The nanobody covered a mostly helical surface of a STAS/SEC14 domain-containing protein from Flammeovirga, with neighboring loops and a short stretch of strand completing the site. Every structure and outcome here was computed, not measured, with binding predicted from a model's score for the interface.

Target sequence: MTNFTTDMNSRSSTLTIRMRGYFQTEQFSDLFEDSLKDIQNGKPLIVLLDARFIKSGWMSANPWLVSWFLPKIALLKVKHFGVIIEEDCDPFTRFSVINLESLLENEPSLKINLFESPEEAVIWGRDLLKAA

Starting nanobody: QLQLVESGGGLVQAGGSLRLSCTASGSTLPMGWFRQGPGKEREFVAVISGSGGTIYYVDSVKGRFTISRDNAKNTLYLQMNSLKSEDTAVYYCAAGTPSDYSRIYWGKGTRVTVSS

Structure prediction before any mutation:
């Protein structure tokens, strides 16, 4: 079953985008654009993509993520973007994340943070907020 | 159409070593190794970025396996040391290309059997 939700946690200043199932390229970019409303409203410092349950590749959306989405959320004062996967996530998710990192190698102002569990992302987020 | 050809599989005693190779017919971005053991689903083993600057391994192979690539030869390698019976699987090469971001291409696989 295909599902897309966003979850704003004001205490952690984190908006989590949760995706499950199969997505075509156009759906992926459209859904991320829709999340901008939640980012504008919640003003999170941290945006996470929970990609653990994505069953299709989103590698074809990566040029758009680098050229438009990531710069856009930076203008909305998002400081950190992360992706949550797991060891047994779909191979397409693995390749989509690594391809995104490759495209960002030439973008010094943009970076992503990769997590192998939700717990890793929570610890990272707490450490970022304590240092602020 | 990208083609991937694996080689280097075989029968090896526990504690032994094997080196897998995968030659791509053209330019690739990320490449990786996946494996499917008897009665199991295909699982991630290791992935390397197009430049080779980012590498990731599944926990069960960290410290034993080394992924590398030679972009001049369009070839991916997996050095497998300290092999265990649990490493028995068909190993598949996978790659993405700059010409088609919507697809991952897969090789036919090479069988690795680790005897105790």
């Amino acid at each position: 079953m295909t599902n897309f939700t966003t979850d704003m946690n004001s205490r952690s200043s984190t908006l989590t985008i949760r995706m499950r199932g199969y997505f075509q390229t156009e759906q992926f970019s459209d859904l991320f654009e829709d999340s901008l409303k939640d980012i504008q409203n919640g003003k999170p410092l941290i945006v996470l993509l929970d990609a653990r349950f994505i069953k299709s590749g989103w590698m074809s959306a990566n040029p758009w993520l680098v050229s438009w989405f990531l710069p856009k959320i930076a203008l909305l004062k998002v400081k950190h973007f992360g992706v949550i996967i797991e060891e047994d996530c779909d191979p397409f998710t693995r390749f989509s994340v690594i391809n995104l990192e490759s495209l960002l190698e030439n973008e010094p102002s943009l970076k992503i943070n990769l997590f192998e569990s939700p717990e890793e992302a929570v610890i990272w987020g707490r450490d970022l907020l304590k240092a602020a | 159409q990208l083609q991937l050809v694996e080689s280097g599989g075989g029968l090896v005693q526990a504690g032994g070593s094997l080196r897998l190779s995968c030659t791509a017919s053209g330019s690739t971005l990320p490449m990786g190794w996946f494996r499917q053991g008897p009665g199991k689903e295909r699982e991630f083993v290791a992935v390397i970025s197009g430049s080779g600057g980012t590498i990731y391994y599944v926990d069960s192979v960290k410290g034993r396996f080394t992924i590398s690539r030679d972009n001049a030869k369009n070839t991916l390698y997996l050095q497998m040391n300290s092999l265990k019976s649990e490493d028995t699987a068909v190993y598949y090469c996978a790659a993405g290309t700059p010409s088609d971001y919507s697809r991952i291409y897969w090789g036919k696989g090479t069988r690795v059997t680790v005897s105790s």

Residues were numbered sequentially along each chain, without an antibody numbering scheme. Each mutant was made from the parent sequence, the best design up to that point. The starting nanobody had no reliable placement on the target, so its contacts were unknown.

## Mutant 1: position 50

The substitution p.Gly50Tyr put an aromatic ring on a flexible position in the binder's second antigen-binding loop, CDR2. It was predicted to weaken binding. The placement stayed uncertain, leaving no contacts to explain the result.

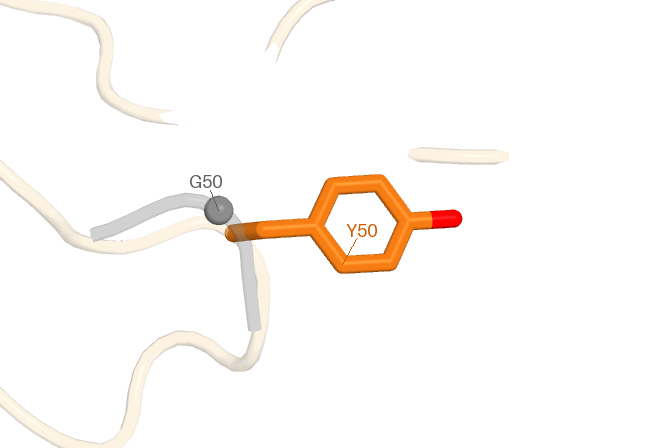
The site of p.Gly50Tyr, with the old binder laid onto the new pose, the old residue gray and the new orange; target residues, blue in close-ups, were too distant to draw. Dashes in these pictures mark polar contacts in a single prediction; a bond that most other predictions lack is treated as absent in the text.

## Mutant 2: position 30

In CDR1, p.Pro30Leu exchanged a rigid ring for a larger, branched side chain. This mutant was inferior by the score and was dropped. It too lacked a dependable binding mode, so the cause remained open.

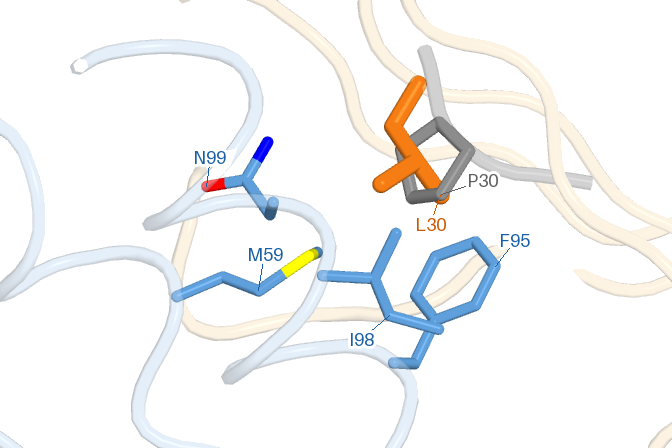
The substitution p.Pro30Leu with target Met59, Phe95, Ile98 and Asn99.

## Mutant 3: position 104

The CDR3 substitution p.Ile104Met kept a hydrophobic side chain but removed its branch. The change was computed to be unfavorable, and the complex was again too uncertain to interpret. The starting nanobody remained the parent sequence.

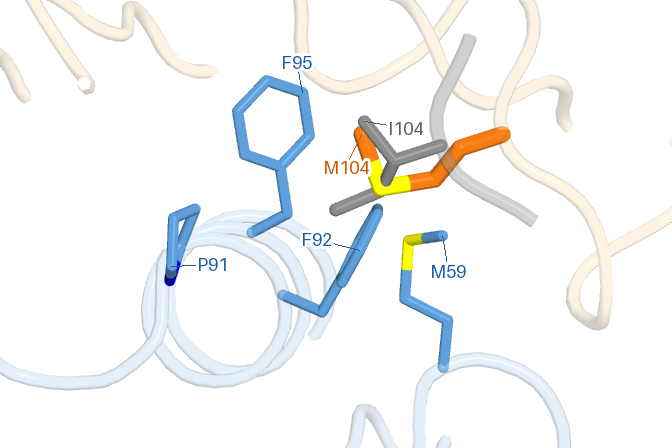
The substitution p.Ile104Met with target Met59, Pro91, Phe92 and Phe95.

## Mutant 4: positions 94 and 95

At the base of CDR3, p.Ala94Tyr and p.Ala95Leu enlarged adjacent small residues. The result was a poorer predicted binder and was set aside. Crowding was conceivable, but no trustworthy contacts were available to support that idea.

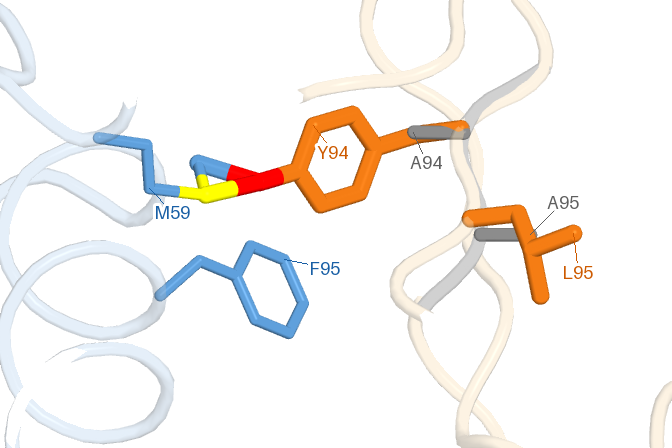
The substitutions p.Ala94Tyr and p.Ala95Leu with target Met59 and Phe95, the old binder laid onto the new pose.

## Mutant 5: position 98

Within CDR3, p.Pro98Arg replaced proline with a long, positively charged residue. It was predicted to strengthen binding and entered the parent sequence. The nanobody now had a credible placement, with its Arg98 resting against target Leu103. Arginine's hydrocarbon stem can pack against leucine, and removing proline may also have let the loop adjust to the target.

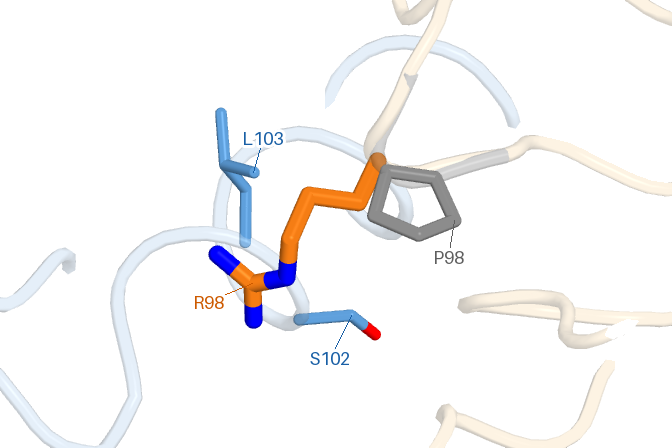
The substitution p.Pro98Arg with target Ser102 and Leu103, the old binder laid onto the new pose.

## Mutant 6: positions 29 and 47

This mutant combined p.Leu29Asn in CDR1 with p.Val47Gly just before CDR2. Binder Leu29 had lain against target Ser102 and Leu103, and binder Val47 against target Phe95 and Ile98. The pair was computed to be strongly unfavorable and was discarded. The nanobody could no longer be placed reliably. Both substitutions withdrew nonpolar surface from a hydrophobic helix face, and either might have been responsible.

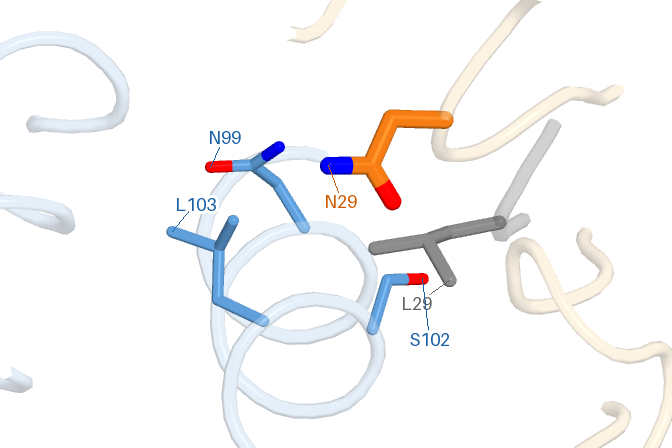
The substitution p.Leu29Asn with target Asn99, Ser102 and Leu103.

## Mutant 7: positions 29 and 103

Here p.Leu29Ile altered the residue lying on target Ser102 and Leu103, while p.Arg103Tyr replaced a CDR3 residue that only grazed target Met59. The mutant was far inferior by the score, and the parent sequence stood. No convincing binding mode survived. Isoleucine branches nearer the backbone than leucine and may have fitted badly, although the tyrosine's effect could not be separated.

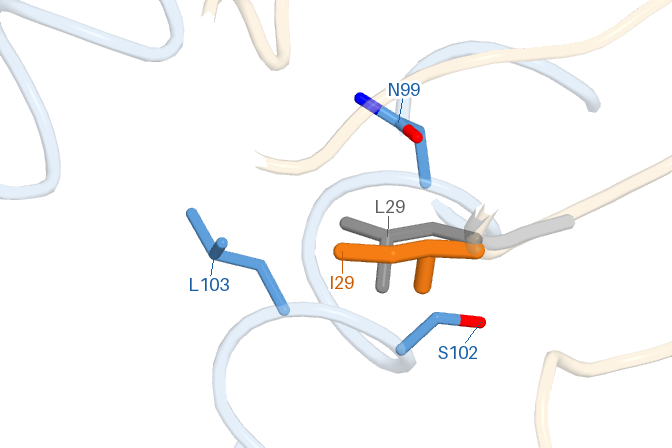
The substitution p.Leu29Ile with target Asn99, Ser102 and Leu103, the mutant laid onto the earlier design's pose.

## Mutant 8: positions 30 and 50

The substitutions p.Pro30Ala and p.Gly50Lys came together. Binder Pro30 had nestled against target Phe95, Ile98 and Asn99, and binder Gly50 had made a backbone hydrogen bond to target Ser102. A far better predicted binder resulted, and both were carried forward.

Ala30 kept the packing and added a backbone hydrogen bond to target Asn99, while Lys50 preserved the bond to target Ser102. Elsewhere, binder Thr54 settled onto target Ile98, and binder Tyr101 gained a backbone hydrogen bond to target Asn62. Alanine has the amide hydrogen that proline lacks, a plausible source of the gain, but neither substitution was tested alone.

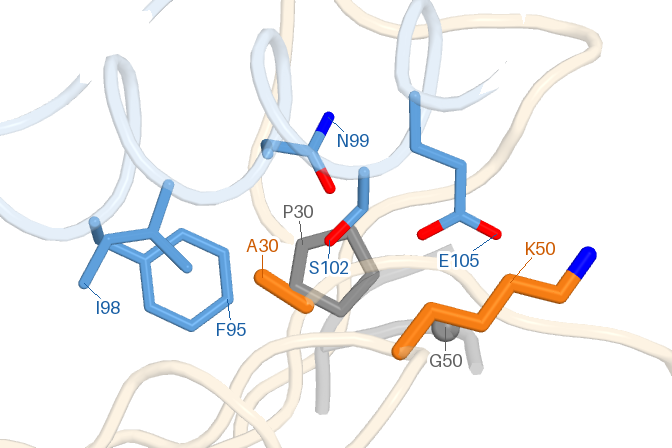
The substitutions p.Pro30Ala and p.Gly50Lys with target Phe95, Ile98, Asn99, Ser102 and Glu105.

## Mutant 9: positions 49 and 54

CDR2 received p.Ser49Asn and p.Thr54Pro. Binder Ser49 had skimmed target Ile98, Glu101 and Ser102, whereas Thr54 had leaned on target Ile98 and hydrogen-bonded to Glu101. The combination was predicted to weaken binding and was not kept.

Asn49 bonded to target Glu101, but Pro54 made only glancing contact with target Ile98, Glu101 and Leu114, and binder Tyr101 lost its bond to target Asn62. The new bond apparently failed to repay these losses.

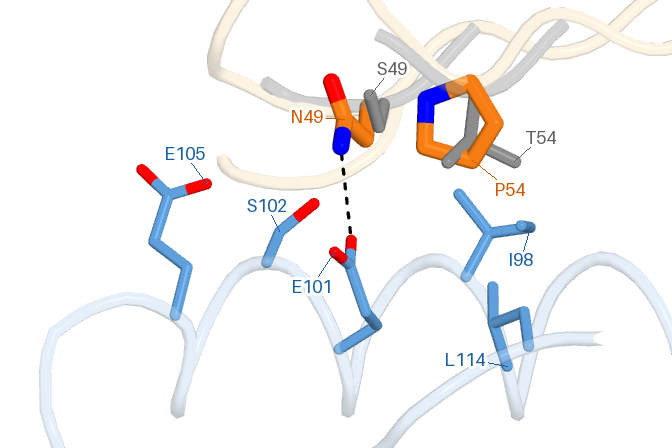
The substitutions p.Thr54Pro and p.Ser49Asn with target Ile98, Glu101, Ser102, Glu105 and Leu114.

## Mutant 10: position 29

With p.Leu29Arg, a charged residue replaced the leucine covering target Asn99, Ser102 and Leu103. This was computed to be highly unfavorable, so leucine stayed. Arg29 still met target Ser102 and Leu103 and hydrogen-bonded to the Ser102 backbone, but its packing against Asn99 disappeared, as did that of binder Val47 against target Arg94. Confining a charge beside a nonpolar patch probably cost more than the bond returned.

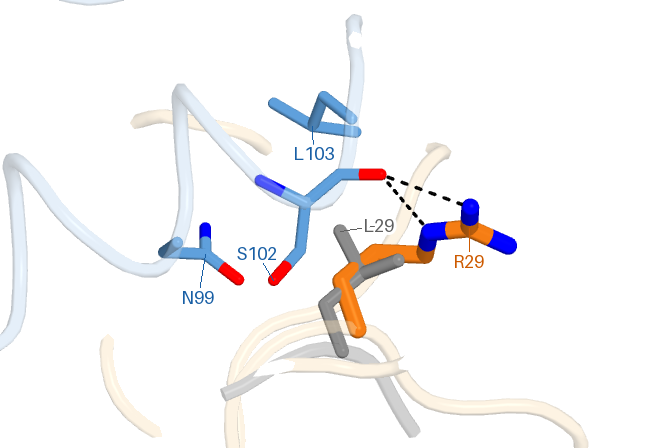
The substitution p.Leu29Arg with target Asn99, Ser102 and Leu103.

## Mutant 11: position 30

The substitution p.Ala30Ser added a hydroxyl where the binder's methyl group met target Phe95, Ile98 and Asn99. Serine was inferior by the score and was not adopted. It retained alanine's contacts and made a further hydrogen bond to target Asn99, while binder Phe34 parted from target Pro91. Stripping water from a hydroxyl in this largely hydrophobic setting may have outweighed the extra bond.

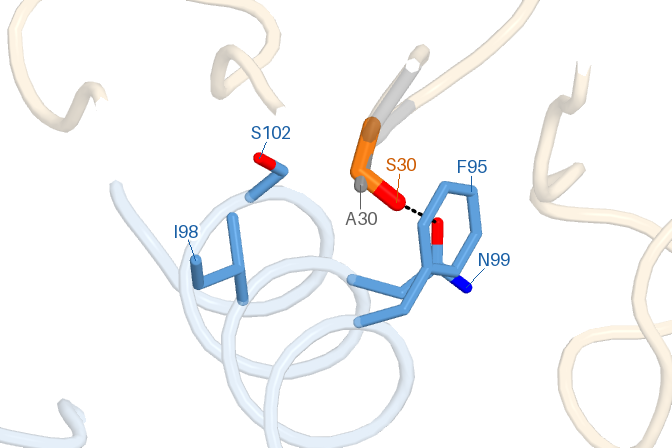
The substitution p.Ala30Ser with target Phe95, Ile98, Asn99 and Ser102.

## Mutant 12: positions 48 and 56

At either end of CDR2 came p.Ile48Val and p.Tyr56His. Binder Ile48 had brushed target Ile98, and binder Tyr56 had spanned target Ile85, Arg94, Ile98 and Glu116. Predicted binding was essentially unchanged, and the parent sequence was retained.

Val48 stayed peripheral, and His56 kept all but the Ile85 contact, suggesting that a smaller ring could serve. Binder Phe34 again left target Pro91, so that contact seemed dispensable.

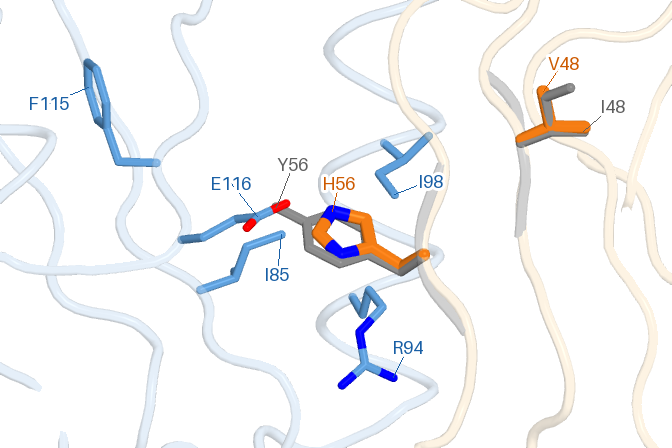
The substitutions p.Tyr56His and p.Ile48Val with target Ile85, Arg94, Ile98, Phe115 and Glu116.

## Mutant 13: position 102

In CDR3, p.Ser102Gly removed the side chain from a residue that abutted target Pro63. The change was computed to be about neutral and was not carried forward. Glycine lightly touched target Met59, Ser60 and Pro63, and binder Phe34 again lost its packing. The serine probably contributed little.

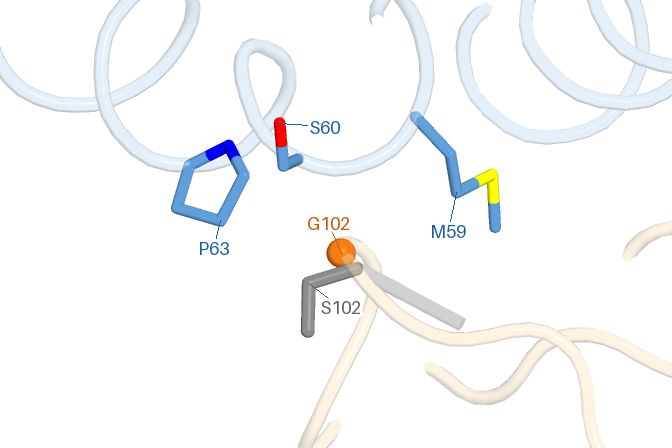
The substitution p.Ser102Gly with target Met59, Ser60 and Pro63.

## Mutant 14: positions 94 and 101

CDR3 received p.Ala94Leu and p.Tyr101Leu. Binder Ala94 had touched target Phe95, while binder Tyr101 had covered target Asn62, Pro63, Val66, Leu100 and Leu103, with a backbone hydrogen bond to Asn62. Superior by the score, this mutant became the parent sequence.

Leu94 still met target Phe95. Leu101 gave up the hydrogen bond and target Leu100 but kept the other contacts, and binder Lys50 gained packing against target Ser102. A better hydrophobic fit at either leucine could have explained the improvement.

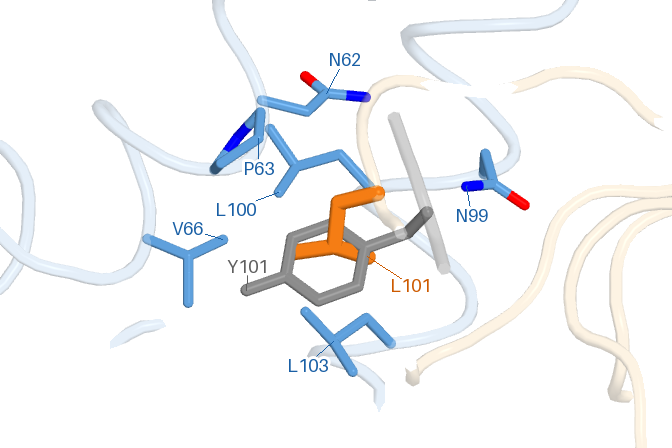
The substitution p.Tyr101Leu with target Asn62, Pro63, Val66, Asn99, Leu100 and Leu103.

## Mutant 15: positions 94 and 96

Also in CDR3, p.Leu94Ile was paired with p.Gly96Leu. Binder Leu94 had rested on target Phe95, and binder Gly96 had just reached target Phe95 and Asn99. The pair was predicted to weaken binding greatly and was rejected. The nanobody's placement became uncertain again. Leucine may have lacked room at position 96, or the altered branching at 94 may have disturbed the fit.

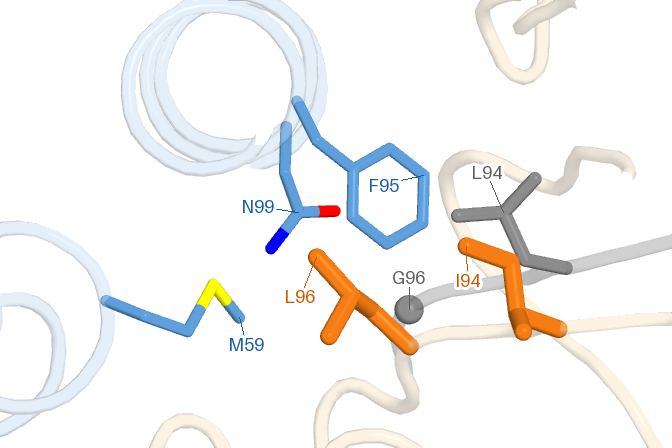
The substitutions p.Gly96Leu and p.Leu94Ile with target Met59, Phe95 and Asn99.

## The resulting design

Mutant 14 was the best overall, carrying p.Pro30Ala, p.Gly50Lys, p.Ala94Leu, p.Pro98Arg and p.Tyr101Leu. It was a far better predicted binder than the start, with a confidently modelled interface.

Final nanobody: QLQLVESGGGLVQAGGSLRLSCTASGSTLAMGWFRQGPGKEREFVAVISKSGGTIYYVDSVKGRFTISRDNAKNTLYLQMNSLKSEDTAVYYCLAGTRSDLSRIYWGKGTRVTVSS

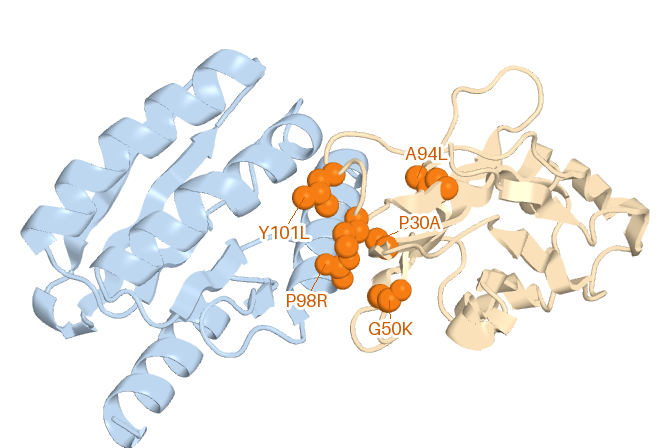
The whole final complex, with the target pale blue, the binder pale orange and side chains differing from the start as orange spheres.

The predictions favored nonpolar coverage of the target helix bearing Phe92, Phe95, Ile98 and Leu103. Binder Leu29, Ala30, Val47, Leu94, Ile104 and Trp106 supplied much of it, helped by Arg98 and a ring at position 56, while Leu101 extended to target Pro63 and Val66. Hydrogen bonds joined binder Ala30, Lys50 and Thr54 to target Asn99, Ser102 and Glu101, respectively. Binder Lys62 formed a salt bridge with target Glu87, though the like-charged binder Asp59 lay nearby; neither was varied.

Single substitutions argued for leucine over arginine at binder position 29, alanine over serine at 30, arginine over proline at 98 and isoleucine over methionine at 104. Paired ones cautioned, less conclusively, against glycine at 47, proline at 54 and bulk at 96. Above all, the predictions favored keeping a close hydrophobic fit over trading it for another side-chain hydrogen bond.